The surface covered by this binder runs along two helices and out onto a short tail. Leucines and an isoleucine form greasy patches among the charged side chains of the helices, and the tail is acidic, with a phenylalanine and a terminal tryptophan. It belongs to an ABC transporter Uup C-terminal domain-containing protein from Bacilli, and the sequence may be just one domain of that protein. The binder is a nanobody of 126 residues. All structures and effects on binding described here are computed, and none has been checked by experiment.

Target: MNELQYENNLVLLGQLRDQLQRLEETDYMTAYYKGYSASGATLEEIKAELQMLEAQIHKLEEELDDFEW

Starting nanobody: QVQLVESGGGPVEAGGSLRLSCAASGRTRSARALAWFRQAPGKEREFLSVLFKYDPNASIADSVKGRFTMSRDPAKITVYLQMNGLKPEDTAVYYCAASRTVSPLRARLPESYDDWGQGTQVTVSS

This is the structural model for those sequences.
């Protein structure tokens, strides 16, 4: 992995983490109480999106795991 | 299993500063988050801050934002908690912890952490 690919992966990872946080803190709770999130997603759609997003993050981190903390 | 060793605690006067260190060793590749918690006598563990692997920016709990900052050493697997403007209410045992979680929400929960240090005591006198 070259330096440009590494830096792009870090940016993407940050974006995915931000998206995960929004889903967990806001969209999940709104859909749970109102039946739909602000974007119109049902709770089941949000649960599916959470699972896909966590899998994406794990896969990207595995590509980066040659780097130590 | 990640081994974590906290240091830098001790007595300090109100208004003072301390920097805590947490050295990580062992199977550190599996750790996705390193966090600081504290526990005052008779209280539950309180989340203070977390740093995710591959994220240059730490998240800090609102209760200590502006006074506490978290950083990592670029040369070794060590994270720091810089504590400024210390108050008697900050008196607690401070813990470093490691988790495999990638979730910002779950990283605030002590039950998400697999490995814990033994803690370092901070005592703030008035």
């Amino acid at each position: 992995m070259n330096e440009l690919q590494y830096e792009n992966n870090l940016v993407l990872l940050g974006q995915l983490r931000d998206q995960l946080q929004r889903l967990e803190e806001t969209d999940y709770m709104t859909a749970y109480y109102k039946g739909y999130s602000a974007s119109g997603a049902t709770l089941e759609e949000i649960k599916a999106e959470l699972q896909m997003l966590e899998a994406q993050i794990h896969k990207l981190e595995e590509e980066l795991d040659d780097f130590e903390w | 299993q990640v081994q974590l060793v906290e240091s830098g605690g001790g007595p300090v006067e109100a208004g003072g500063s301390l920097r805590l260190s947490c050295a990580a060793s062992g199977r550190t590749r599996s750790a996705r988050a390193l966090a600081w918690f504290r526990q005052a006598p008779g209280k539950e563990r309180e989340f203070l801050s977390v740093l995710f692997k591959y994220d240059p920016n730490a998240s800090i709990a609102d209760s200590v934002k502006g006074r506490f900052t978290m950083s990592r050493d670029p040369a070794k697997i060590t994270v720091y908690l810089q504590m400024n403007g210390l108050k008697p209410e900050d008196t607690a045992v401070y813990y470093c912890a490691a988790s495999r979680t990638v979730s910002p929400l779950r990283a605030r929960l002590p039950e998400s952490y697999d490995d814990w240090g033994q803690g370092t005591q901070v005592t703030v006198s008035s």

Numbering is sequential along each chain and follows no antibody scheme. In the starting model, the nanobody's CDR1 and CDR2 loops gather around the target's tail and the helix leading into it, with CDR2 also reaching target R17. CDR3 lies across both helices, near target E24 and I57. Every edit is to the nanobody. Each candidate is made from the running best and replaces it only if predicted to bind better.

Under R29N + R32Y, predicted binding to the target is worse. Both edits remove a positive charge from CDR1: R32 forms salt bridges with target E61 and D65, while R29 only brushes target D65 and D66. The variant has no reliable modelled pose. Losing charge beside so acidic a surface is a plausible cause, though the two edits cannot be separated.

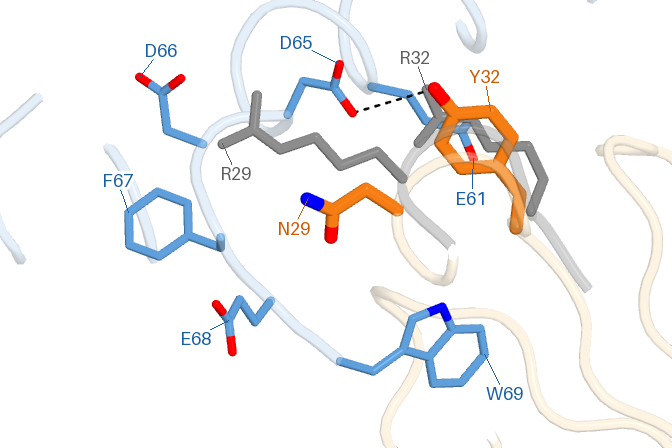
R29N + R32Y near target E61, D65 and D66, with old side chains gray, new ones orange and target residues blue. Here and below, any dashes link polar atoms that lie close in one sampled model; some don't hold up in repeat predictions, and the text doesn't count them.

The L51I change seems to hurt predicted binding. L51, in CDR2, hardly reaches target W69, yet with isoleucine the complex cannot be modelled with confidence. So faint a contact does not explain the result; branching nearer the backbone may disturb the loop itself.

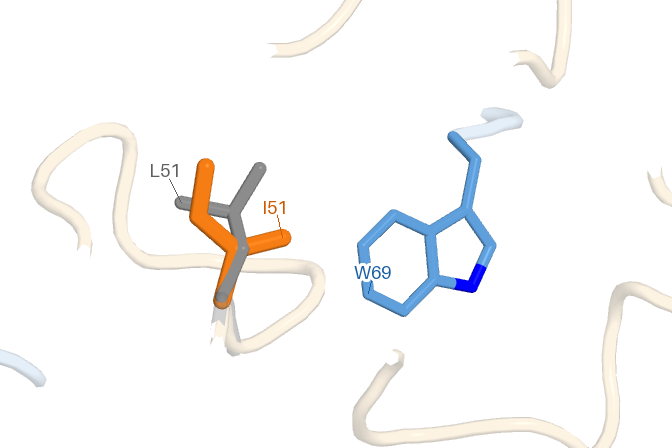
L51I, laid onto the earlier pose, near target W69.

The interaction made by the F52Y + V102Y variant is predicted to keep roughly the strength of the running best. In CDR3, Y102 extends valine's contact with target I57 to R17 and L20, but in CDR2, Y52 only grazes the R17 that phenylalanine rests against. Nanobody R29 and K53 gain contacts, while the D55 salt bridge to target R17 and the S103 hydrogen bond to target E24 disappear. Gains and losses appear to cancel, and neither edit is kept.

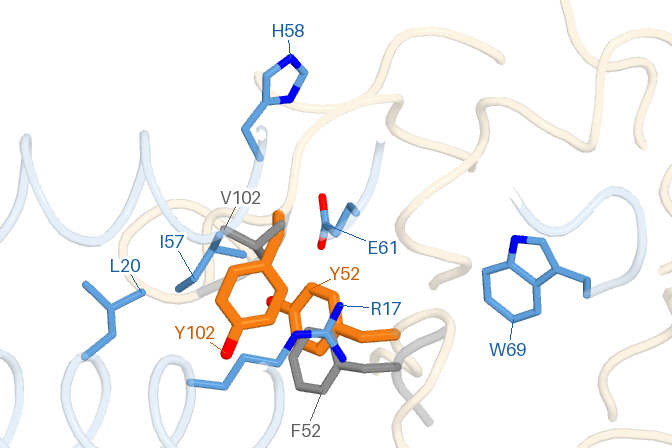
F52Y + V102Y with target R17, L20, I57 and W69.

S103T + L105F is a predicted loss for binding. These CDR3 positions both meet target E24, the serine through a hydrogen bond and the leucine through packing. Threonine retains a hydroxyl, but both replacements add bulk, and no dependable pose emerges. Crowding is possible at either site.

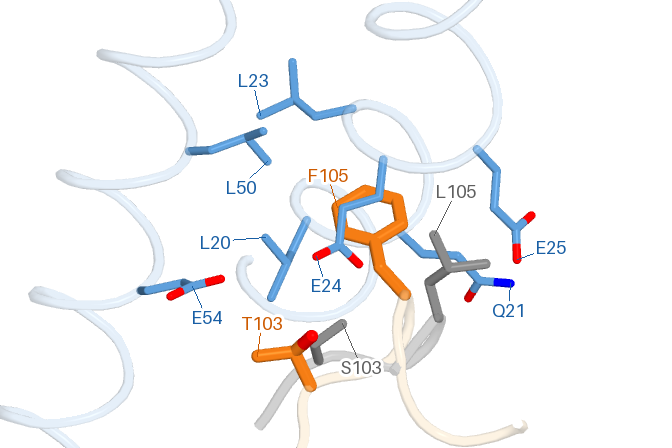
S103T + L105F, laid onto the earlier pose, near target Q21, E24 and E25.

The Y54F variant is expected to engage the target about as strongly as the running best does. This CDR2 ring lies against target L10, L13, E61 and L64 with or without its hydroxyl. The hydrogen bonds to target D65 and the L64 backbone vanish at no evident cost, suggesting that the ring does the useful work. Tyrosine stays in the running best.

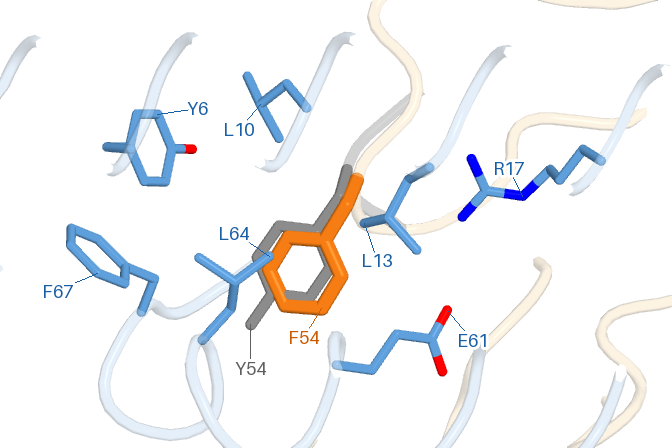
Y54F among target L10, L13, E61 and L64.

For R32K + L34V, the computed effect on binding is unfavorable. Lysine preserves the charge that R32 offers target E61 and D65, but has less reach and fewer hydrogen-bond donors. Valine shortens the CDR1 side chain lying against target W69. The pose becomes uncertain, and either of these seemingly conservative edits could be responsible.

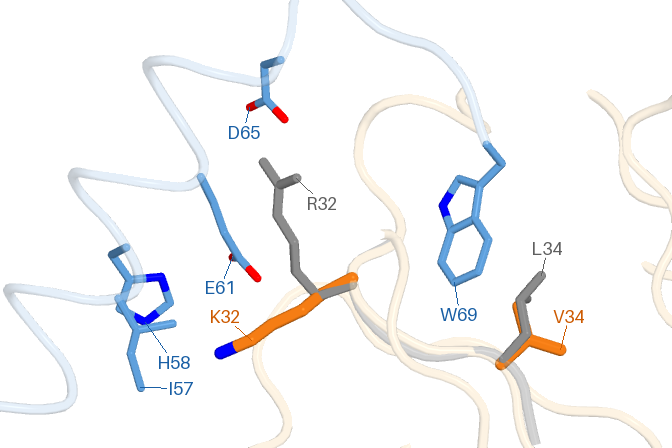
R32K + L34V, laid onto the earlier pose, near target E61, D65 and W69.

Under L105I, modelled binding is better. Leucine packs against target E24 alone, whereas isoleucine also reaches Q21 and E25. These polar residues have carbon stems that can support a hydrophobic side chain, and isoleucine's shape appears to fit them more closely. L105I enters the running best.

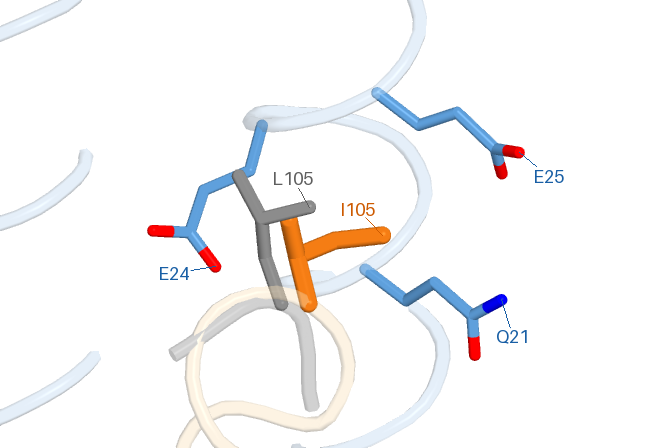
L105I beside target Q21, E24 and E25.

The L34Y change seems to hurt badly in the prediction. Leucine rests against target W69, and although tyrosine could in principle stack with a tryptophan, the variant yields no trustworthy pose. The larger, more rigid side chain may not fit the space available.

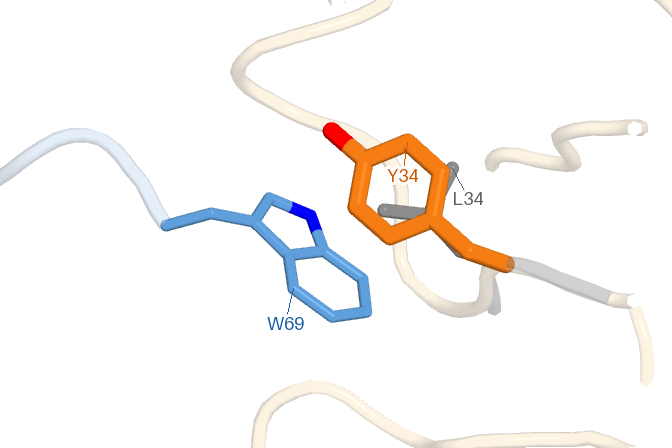
L34Y, laid onto the earlier pose, beside target W69.

The interaction made by the S103F variant loses predicted strength against the running best. Phenylalanine cannot reproduce serine's hydrogen bond to target E24, and the binder's placement becomes doubtful. Since the earlier candidate carrying threonine also fares worse, this position may need smallness as well as a hydroxyl.

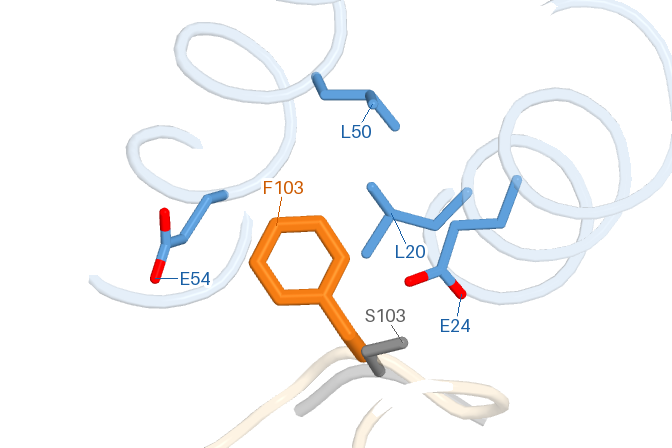
S103F near target L20, E24, L50 and E54.

Y54F + P104F is a large predicted gain for binding. In CDR3, proline touches target R17 and Q21; phenylalanine retains both, adds L20, and makes a backbone hydrogen bond to E24. Unlike proline, it has a backbone NH to donate. F54 gives up tyrosine's hydrogen bonds and the contact with target L10, but lies against L13, E61, L64 and D65.

Nearby, nanobody V102 gains target E54 and H58, while I105 loses Q21 and E25, and nanobody R106 loses a salt bridge to E24. Because Y54F alone is about neutral in the starting design, P104F is the likelier source of the gain, probably by covering the hydrophobic patch at target L20. Both edits are carried forward.

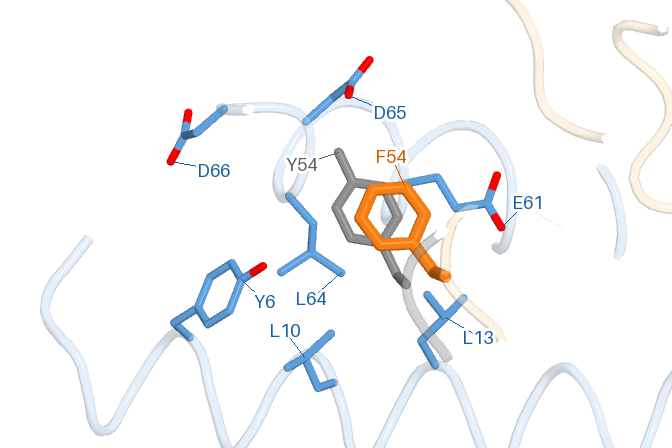
Y54F with target L10, L13, E61, L64 and D65.

The V102M + I105R variant is expected to engage the target far less strongly than the running best does. V102 sits against target E54, I57 and H58, and I105 against E24. Long, flexible side chains replace both compact ones, and no reliable pose remains. Arginine looks a natural partner for glutamate, but any such attraction fails to sustain this pair of edits.

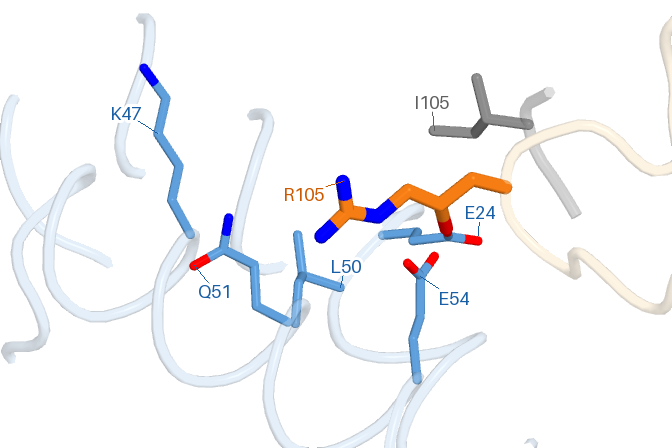
I105R near target E24, L50 and E54.

For R29H + I105R, the computed effect is strongly unfavorable. In the running best, R29 forms a salt bridge with target E68 and a hydrogen bond to the D65 backbone; histidine merely skims D65. R105 packs against target E24 and makes a backbone hydrogen bond to it, but no salt bridge. Nanobody T28 and I77 lose target E68 and F104 loses L20, which new contacts, including a salt bridge from nanobody R108 to target E25, apparently cannot offset. I105R now figures in two poor candidates, though never alone.

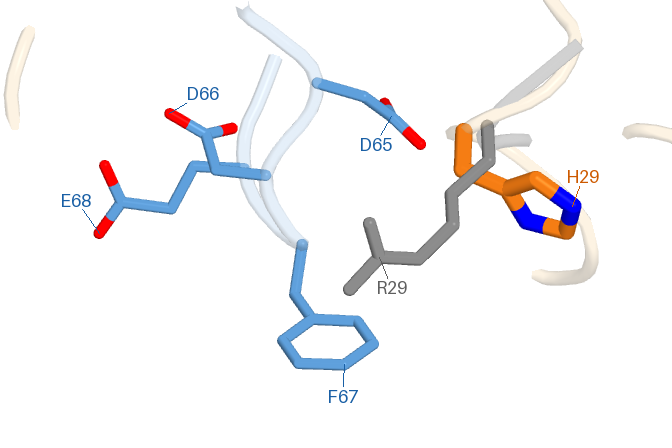
R29H beside target D65, D66, F67 and E68.

Under K53S, predicted binding is much worse. This CDR2 lysine does three jobs on the target's tail: a salt bridge to D65, a hydrogen bond to the F67 backbone and packing against W69. Serine has neither its charge nor its length, which probably explains why the variant cannot be placed with confidence.

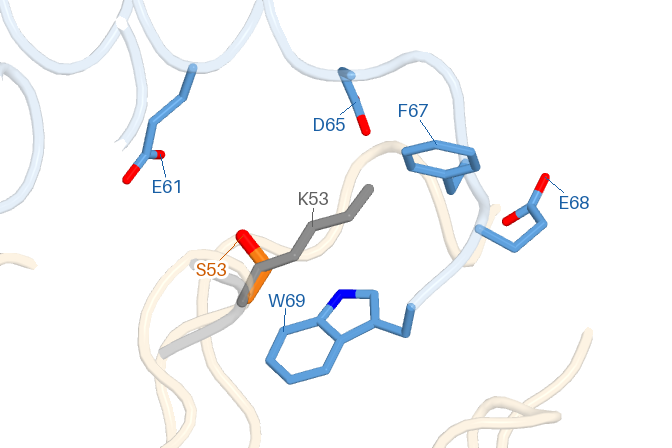
K53S, laid onto the earlier pose, near target D65, F67 and W69.

The L34M change seems to hurt greatly in the model. Methionine is hydrophobic, like the leucine touching target W69, but is unbranched and more flexible. No dependable pose is found, so the contacts cannot say why such a modest swap costs so much.

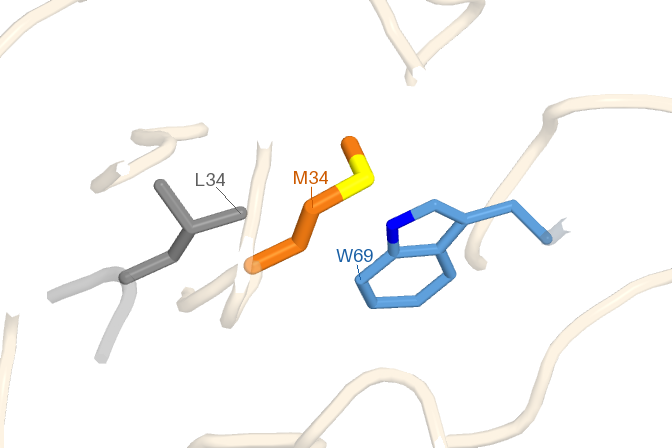
L34M beside target W69.

The interaction made by the L34M + D114A variant gains predicted strength over the running best. Here M34 packs against target W69 as leucine does, nanobody K53 adds packing on target F67, and framework I77 loses W69. Position 114, in CDR3, has no steady target contact as either aspartate or alanine. Since L34M alone fares so poorly, D114A makes the difference in this setting, although the contacts do not show how. Removing a negative charge may ease the approach to an acidic target, or may alter the loop's shape. Both edits are kept.

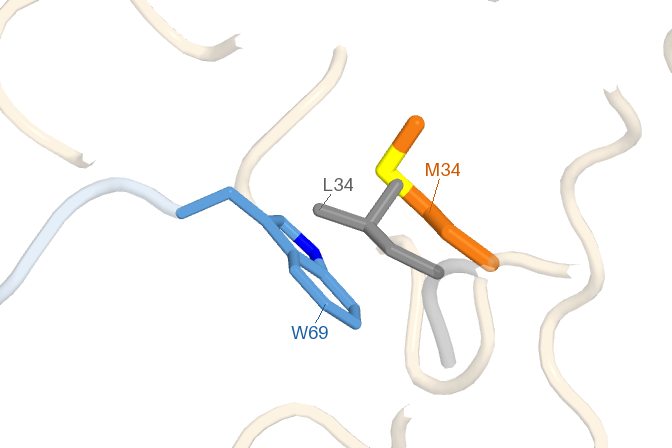
L34M and target W69.

F54R is a heavy predicted loss for binding. Phenylalanine nestles among target L13, E61, L64, D65 and F67, and with arginine the pose is uncertain. Despite the neighboring acids, the site appears to want a ring against its hydrophobic residues, which both tyrosine and phenylalanine supply.

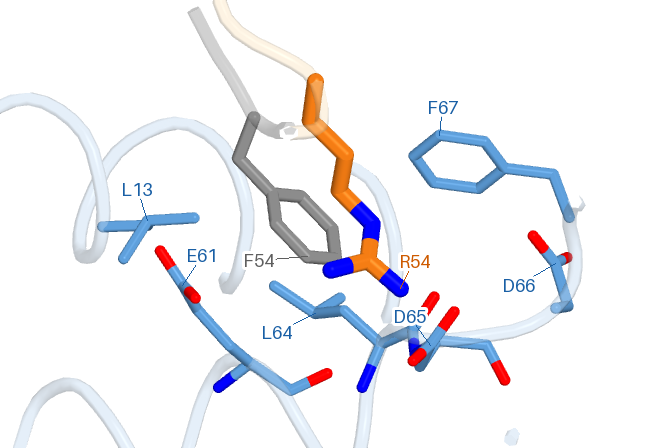
F54R, laid onto the earlier pose, among target L13, E61, L64, D65 and F67.

The A33M + R100S variant is expected to engage the target far less strongly than the running best does. Before and after, position 33 in CDR1 scarcely touches target W69, and position 100 in CDR3 scarcely touches target H58. The losses lie elsewhere: nanobody T28 gives up its backbone hydrogen bond to target W69, F52 leaves R17, and K53 no longer packs on F67. An indirect shift of the loops is plausible, but cannot be assigned to either edit.

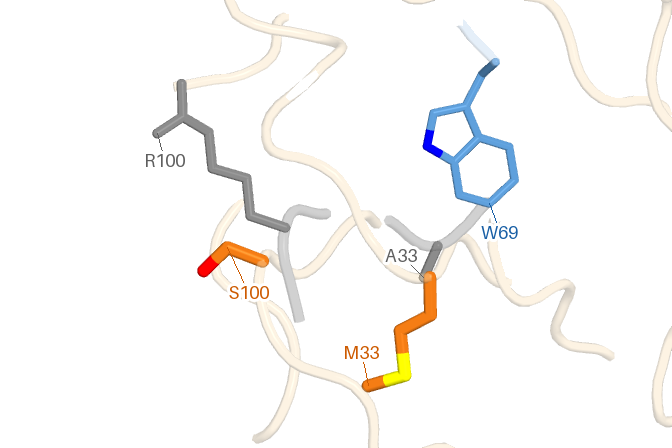
A33M + R100S, with target W69.

For R32Q + K53D, the computed effect is severely unfavorable. R32 and K53 both form salt bridges with target D65, and R32 also pairs with E61. Glutamine removes one positive charge and aspartate reverses the other, leaving no credible pose. Lost attraction and new repulsion are the likely causes, in keeping with the earlier edits at these positions.

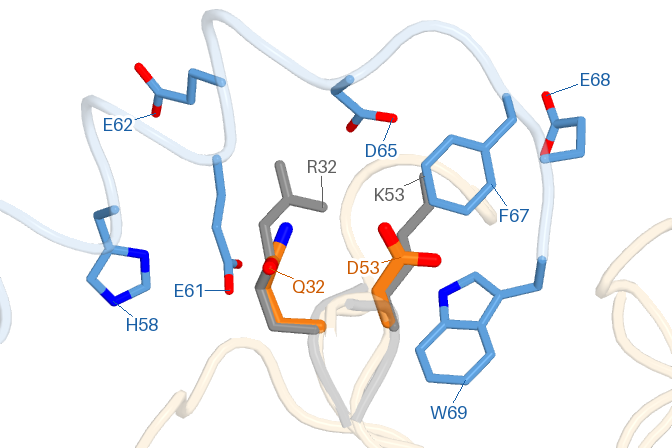
R32Q + K53D, laid onto the earlier pose, near target E61, D65, F67 and W69.

The best design overall carries L34M + Y54F + P104F + L105I + D114A. It has a confidently modelled interface and is predicted to bind far better than the starting nanobody.

Final nanobody: QVQLVESGGGPVEAGGSLRLSCAASGRTRSARAMAWFRQAPGKEREFLSVLFKFDPNASIADSVKGRFTMSRDPAKITVYLQMNGLKPEDTAVYYCAASRTVSFIRARLPESYADWGQGTQVTVSS

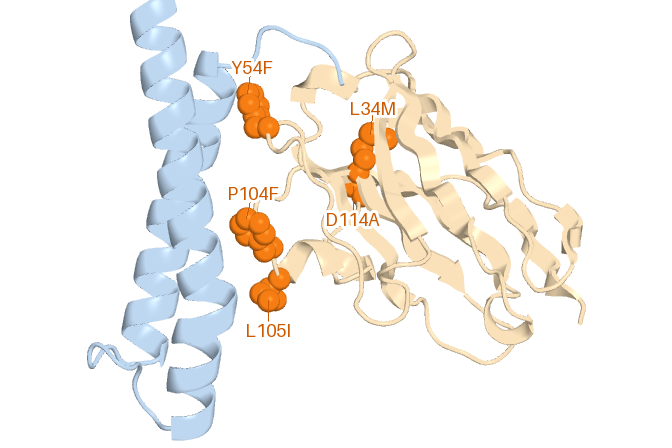
The whole final complex, with the target pale blue, the binder pale orange and side chains that differ from the start as orange spheres.

Around the target's acidic E61, D65 and tail, the predictions favor long, positive side chains. Nanobody K53 has the clearest support, with R32 and R29 implicated through paired edits. Target W69 is best met by leucine at nanobody position 34, or by methionine when D114A accompanies it. The patch around target L13 and L64 favors an aromatic ring at nanobody position 54, with the hydroxyl optional.

Across the helices, the predictions favor phenylalanine at nanobody position 104 over target R17, L20 and Q21, with a small serine at 103 and an isoleucine at 105 meeting target E24. Valine serves at 102 against target I57, and tyrosine is tolerated there alongside F52Y. They argue against removing the positive charges facing the tail, enlarging position 103, placing tyrosine at 34, and trading hydrophobic packing for arginine merely because an acid is near. Positions that hardly touch the target, such as 51, 33 and 100, also call for caution, since edits there can weaken predicted binding without removing any substantial contact of their own.